A nanobody against a transglycosylase SLT domain-containing protein

The site on this transglycosylase SLT domain-containing protein spans several helices and their connecting loops, where aromatic rings and small nonpolar side chains lie beside an aspartate and exposed backbone. A nanobody must cover the oily surface while giving hydrogen-bond partners to any polar groups it buries. Every structure and binding effect described here comes from computation rather than measurement.

The target sequence is: MPLARLLCLNWCRLAAALLLVASSVAAHAASGDCFEQAGTYQGVNPTVLRAIVWFESKGDAGAIHRNADGSVDIGQAQINSIHFGTLARYGVPRHALTDACVNVFVAAWLLKQKMVRHGNTWRAIGAYHSETPAHRDAYARSIQRVLMSWGELRADR

The starting nanobody is: EVQLQASGGGLVQPGGSLRLSCAASGIFRPFAYMSWYRQAPGKQREVVATISMSGSTKYQDSVEGRFTISRDMAKNTVYLQMNSLKPEDTAVYFCNARVIFDPDGNYWGQGTQVTVSS

Predicted structure:
Amino acid sequence: MPLARLLCLNWCRLAAALLLVASSVAAHAASGDCFEQAGTYQGVNPTVLRAIVWFESKGDAGAIHRNADGSVDIGQAQINSIHFGTLARYGVPRHALTDACVNVFVAAWLLKQKMVRHGNTWRAIGAYHSETPAHRDAYARSIQRVLMSWGELRADR
Amino acid sequence: EVQLQASGGGLVQPGGSLRLSCAASGIFRPFAYMSWYRQAPGKQREVVATISMSGSTKYQDSVEGRFTISRDMAKNTVYLQMNSLKPEDTAVYFCNARVIFDPDGNYWGQGTQVTVSS
């Protein structure tokens, strides 16, 4: 991922612009909002990140879930242990995943990988949970329902 | 590449206060944590305080209750408010940051001198 270093310069300027826009819009998303910053950093929709976190844990940064296959999901976005080796190499040890903001940055990073693979589509959002088509598509519908309940996605359009 | 610049040191009387700042320059990078370290003459460098990305803090026992670490995520800046300073706090203070999504993402700032003497 060395190309991400070169793209970060533009994101720093966008983050500064977002701070100015946030204060103009009277945004209830305060400057330093982890979802907005993580979404900006990875180029993914921060509202989708919020919906994933709500669906996975209702925002419980301390959530830990053991799966039937022996893997573990950690934090508010339920980051699976299959990623722990790569994350540690990238500066995110396992114990950091209970930090609410680190967890969201990791979720955005994983969602970005799925969007690279599947395009900016509901398939990519479902693939955050599972690449198995039935589970993938069910997860995407669950995220859609969360977004509709917030008024962020229109069911009749 | 991230560059860290520590500032705010100086000479202060015992019981006084100083506020250190550590600003990151360069490309914006998310920090998993930022820390202040200090090194007294002839001593090993030691961690003083650490703050996580979400704002959780840990302190060395000898400074807890006197020092407060804080951060401004939008400015990529960490602060160390040092109150009730003692001669034993005399040291060069260094900031450290651990950047996520960077295999080489452990960065150190240049030190700033803090001297506590009458």

Residues are numbered sequentially along each chain, not by an antibody scheme. In the starting model, the binder's F28 and P30, in CDR1, rest on target Y41. In CDR2, S52 and S54 hydrogen-bond to target D99, while M53 lies on a nonpolar patch. CDR3 reaches the target's Y90, G91, V92 and a helical face that includes F105. Each variant is made from the running best and compared with it.

The substitution M53->L gives a predicted loss. The methionine packs on target C101, V102 and F105, whereas the leucine variant has no reliable pose. Both residues are nonpolar, so the patch may suit a flexible, unbranched chain better than a forked one.

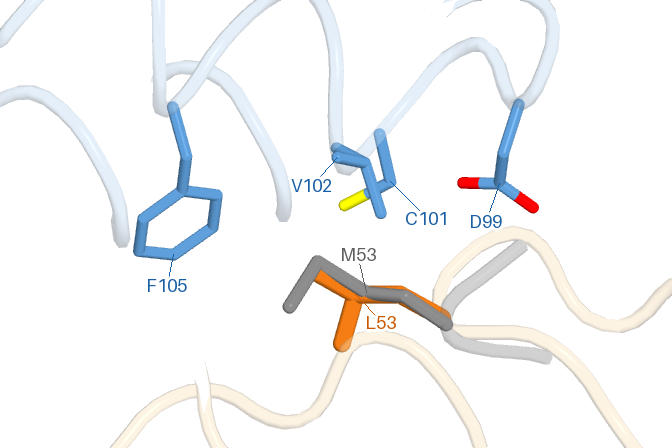
Binder M53->L is shown near target D99, C101, V102 and F105, with the old side chain gray, the new one orange and target residues blue. Throughout, dashed lines are the polar contacts of just the one model drawn; the description keeps to bonds found in a majority of the models.

With I100->F in CDR3, the binder is predicted to bind far worse. Isoleucine sits against target V92 and F105, and the variant cannot be placed with confidence. A rigid ring may be too bulky for this space.

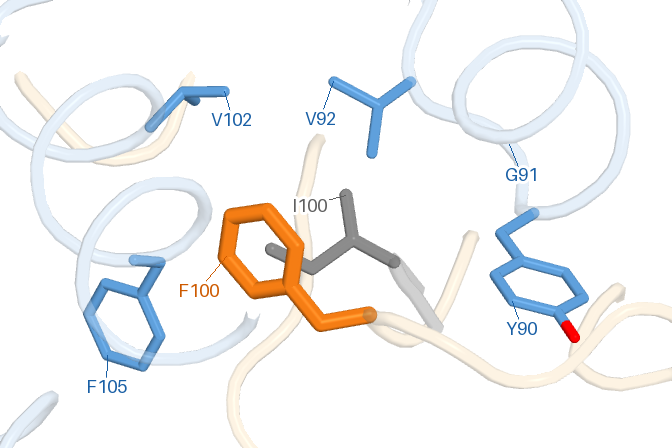
Binder I100->F is shown with target Y90, V92, V102 and F105.

R29->N, in CDR1, is predicted to bind worse. The arginine only grazes target Y41, yet with the shorter, neutral asparagine the pose becomes uncertain. So faint a contact does not explain the loss.

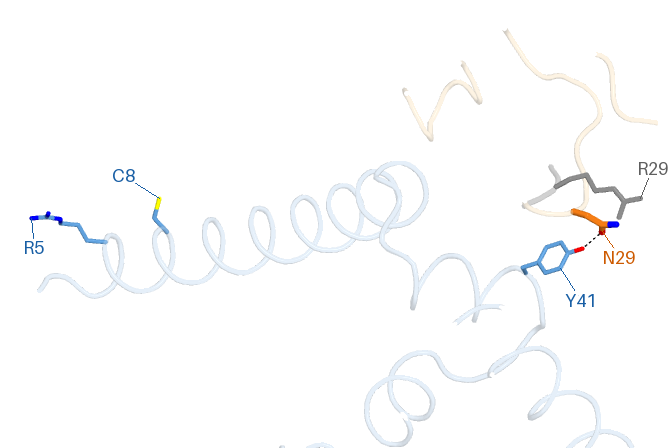
Binder R29->N appears beside target R5, C8 and Y41.

D104->S leaves predicted binding essentially unchanged. Neither residue at this CDR3 position keeps a steady contact with the target, which suggests that the negative charge contributes little. The starting design remains the running best.

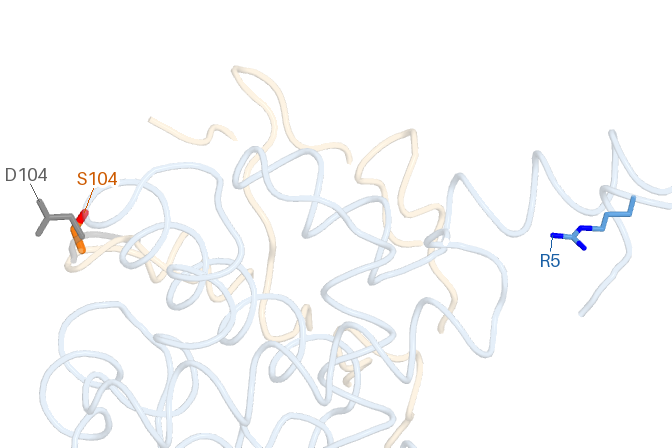
Binder D104->S is drawn with target R5.

Combining M53->L with R98->I in CDR3 brings a large predicted loss. In the running best, M53 covers its nonpolar patch and R98 lies against target G91, but the variant has no dependable pose. The loss exceeds that of M53->L alone, so isoleucine may add a penalty, at least in this combination.

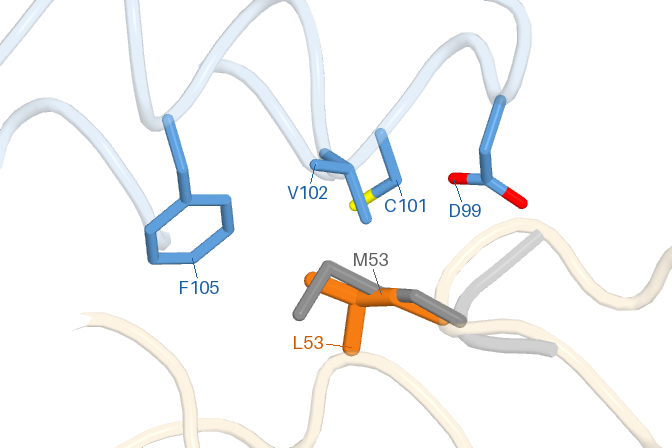
The binder's M53->L substitution is shown against target D99, C101, V102 and F105.

R29->Y is predicted to bind far worse. Tyrosine could in principle stack on target Y41, which the arginine just brushes, but no convincing pose emerges. An aromatic neighbour does not guarantee a place for another ring.

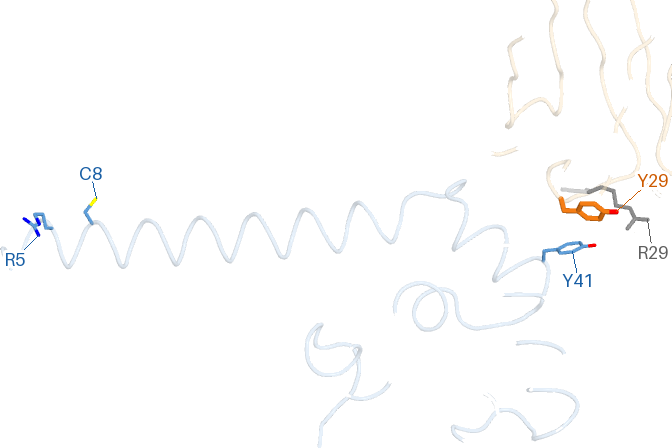
Binder R29->Y is shown with target R5, C8 and Y41.

A large predicted loss follows F101->V in CDR3. The phenylalanine packs among target Y41, F105, V106 and W109, and its backbone hydrogen-bonds to that of target Y90. With valine the binder has no settled placement. The short side chain probably cannot span this largely aromatic surface and anchor the loop.

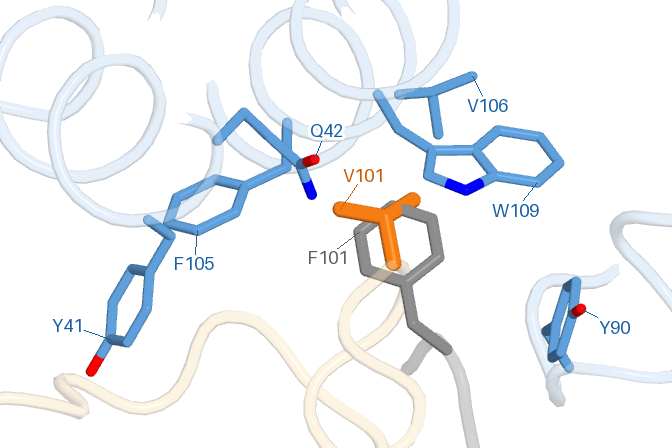
Binder F101->V is drawn among target Y41, Y90, F105, V106 and W109.

The CDR1 pair I27->N and P30->G gives a predicted loss. Position 27 has no lasting target contact before or after. Proline 30 packs on target Y41 and F105, while glycine loses that packing, and the pose shifts. Removing the ring and loosening the backbone is a plausible cause, although the two substitutions cannot be separated.

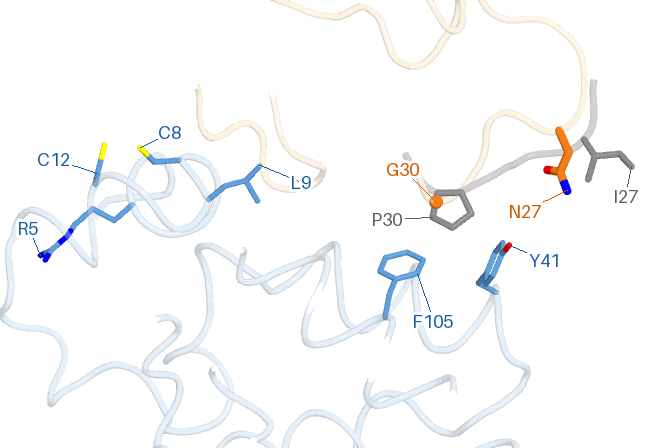
Binder P30->G and I27->N are shown with target C8, C12, Y41 and F105.

For R29->S, the predicted loss is large. The light touch on target Y41 gives way to an uncertain pose. Since amide, aromatic and small polar replacements all fare worse, the arginine may matter through its charge or its influence on loop shape, though the contacts establish neither.

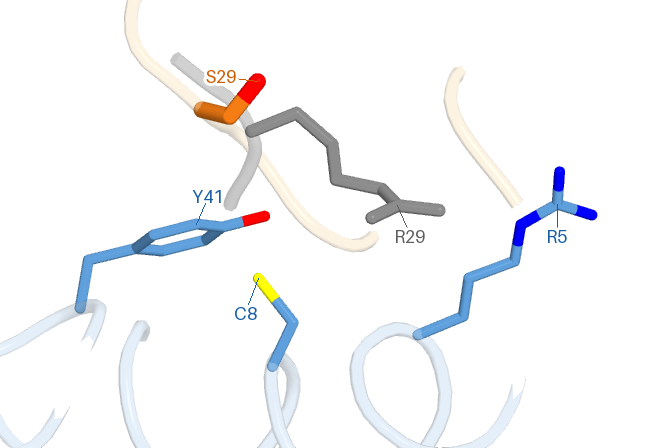
Binder R29->S, laid onto the earlier design's pose, is shown near target R5, C8 and Y41.

F28->W, in CDR1, gives a predicted gain. Phenylalanine packs on target Y41, and tryptophan keeps that contact while also reaching target F105. The broader indole ring appears to bridge the two aromatics and bury more nonpolar surface. This variant becomes the running best.

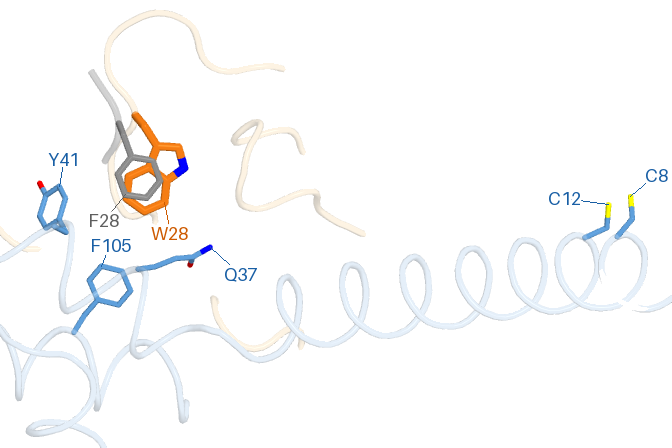
Binder F28->W is shown with target Q37, Y41 and F105.

Together, M53->L and the CDR3 substitution V99->A are predicted to bind far worse. Leucine here packs on target C101, V102 and F105, just as methionine does, while alanine loses the valine's marginal contact with target Y90 and G91. These small differences do not account for the loss, although M53->L has already fared poorly alone.

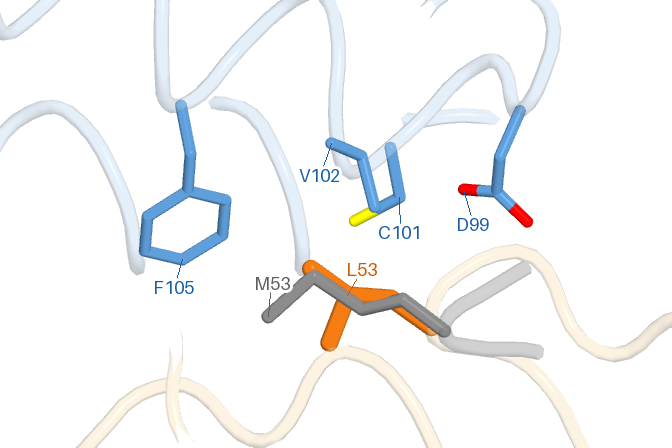
Binder M53->L is drawn beside target D99, C101, V102 and F105.

The CDR3 pair R98->L and I100->L is predicted to bind better. In the running best, R98 scarcely meets target G91, whereas L98 packs on target P93. L100 keeps the isoleucine's contacts with target V92 and F105 and adds V102, and binder F101 now also reaches target V92. Leucine branches farther from the backbone than isoleucine, which may improve the fit at 100, and at 98 it offers an uncharged partner to a proline ring. Neither can be credited alone, and both join W28 in the running best.

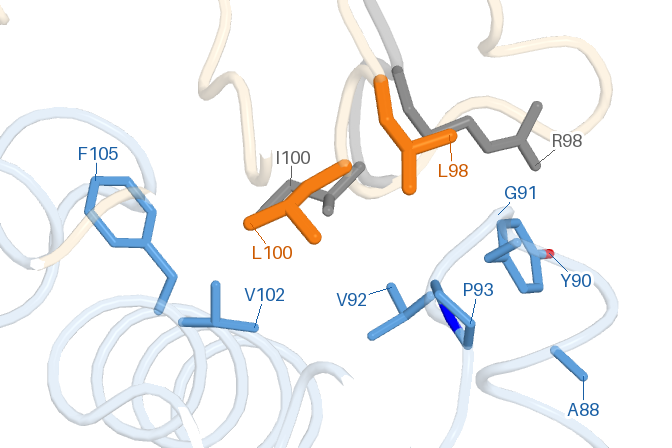
Binder I100->L and R98->L are shown with target G91, V92, P93, V102 and F105.

L100->N produces a large predicted loss. The leucine nestles against target V92, V102 and F105, and the asparagine variant finds no reliable pose. The two residues have similar outlines, so polarity is the likely problem: an amide would shed water here without finding side chains to hydrogen-bond with.

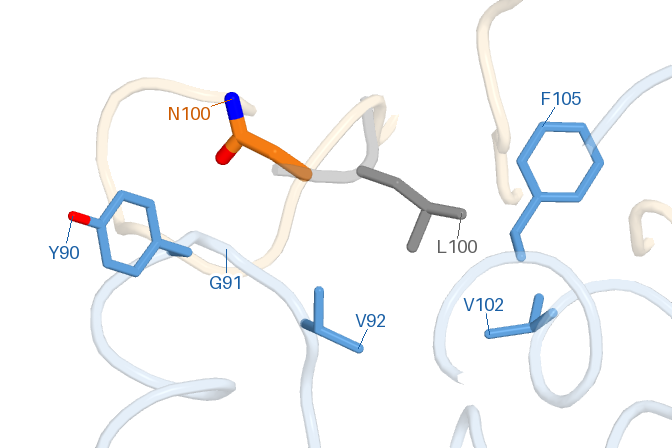
Binder L100->N, laid onto the earlier design's pose, appears with target V92, V102 and F105.

V99->A on its own yields a predicted gain. Both residues make only glancing contact with target G91, but binder P103 now packs on target Y90. The effect is probably indirect, with the smaller side chain letting CDR3 settle differently. The earlier loss with A99 may therefore reflect the accompanying M53->L or the different neighbours then at 98 and 100. A99 is carried into the running best.

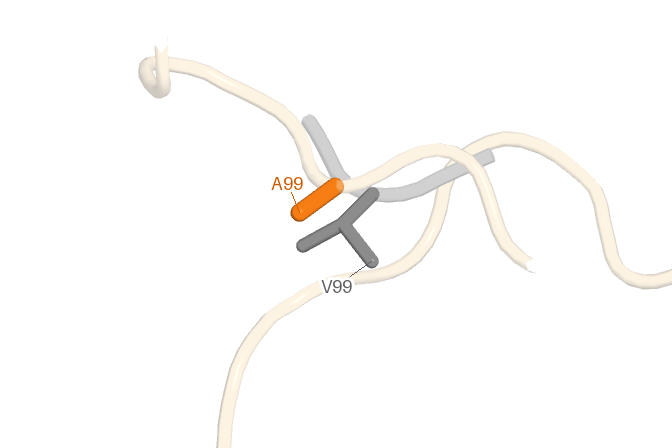
Binder V99->A is shown with no target residue close enough to be drawn.

With L100->F, the binder is predicted to bind far worse. The ring touches target V92, V102 and F105, as leucine does, but the surrounding contacts change. Binder Y33 leaves target H95, binder L98 leaves target P93, and binder F101 trades packing on target V92 for Y90. The larger side chain seems to fit only by displacing its neighbours, in keeping with the earlier result for I100->F.

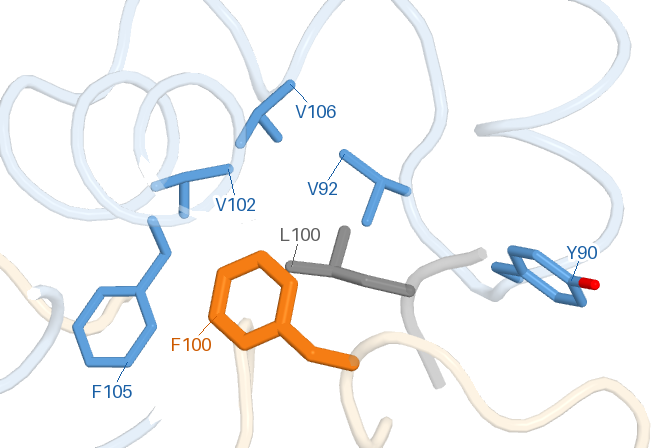
Binder L100->F is shown among target Y90, V92, V102, F105 and V106.

S52->N in CDR2 with P103->R in CDR3 gives a large predicted loss. Asparagine keeps the hydrogen bond to target D99 and also packs against it. New hydrogen bonds run from the backbone of binder M53 to target D99, and from binder S54 to the backbone of target A100 and C101. Arginine, however, only skims target R89 and Y90, where proline packs on Y90. Lost packing, a looser loop and repulsion from R89 may outweigh the extra hydrogen bonds, but neither substitution is tested alone.

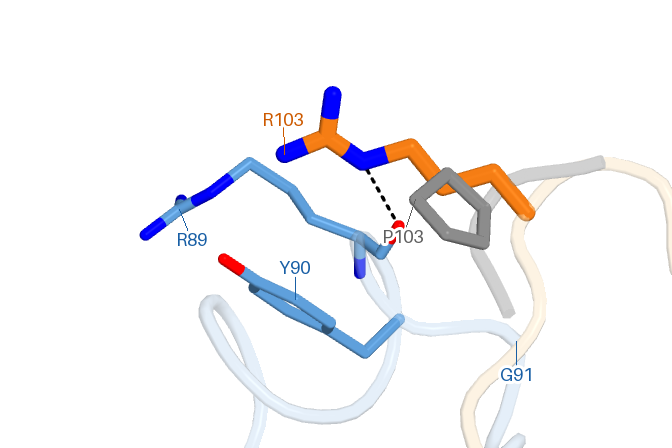
Binder P103->R is shown with target R89, Y90 and G91.

The best design overall carries F28->W, R98->L, V99->A and I100->L. It is predicted to bind far better than the start, and its interface is modelled with confidence.

Its sequence is: EVQLQASGGGLVQPGGSLRLSCAASGIWRPFAYMSWYRQAPGKQREVVATISMSGSTKYQDSVEGRFTISRDMAKNTVYLQMNSLKPEDTAVYFCNALALFDPDGNYWGQGTQVTVSS

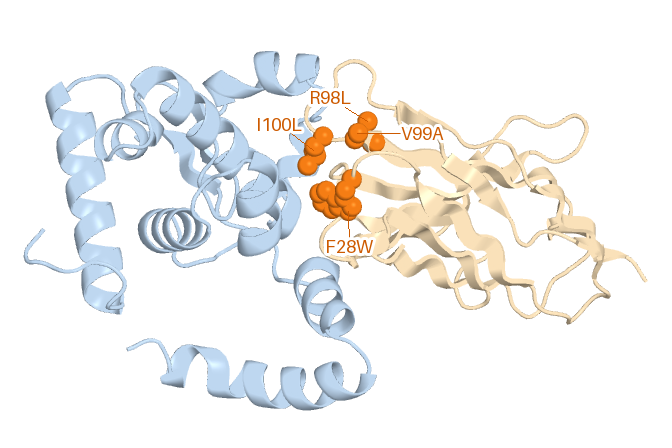
The whole final complex is shown with the target pale blue, the binder pale orange and the side chains that differ from the start as orange spheres.

For this target, the predictions favor nonpolar side chains of well-matched shape gathered around target F105. Binder position 28 suits tryptophan, which joins P30 on target Y41 and F105. Position 53 suits methionine on target C101, V102 and F105, and position 101 suits phenylalanine against target V92, F105, V106 and W109. Leucines at binder 98 and 100, favored as a pair, cover target P93 and the patch formed by V92, V102 and F105, with a small alanine between them. Around this core, binder S52 and S54 hydrogen-bond to target D99, the backbone of binder F101 and D102 bonds to that of target Y90, binder P103 rests on Y90, and binder Y33 packs on target H95 and A96.

The predictions also favor keeping binder R29 despite its faint contact and, less certainly, the prolines at 30 and 103, while position 104 tolerates serine. They disfavor leucine at 53, a side chain as small as valine at 101, and either an aromatic ring or a polar amide at 100.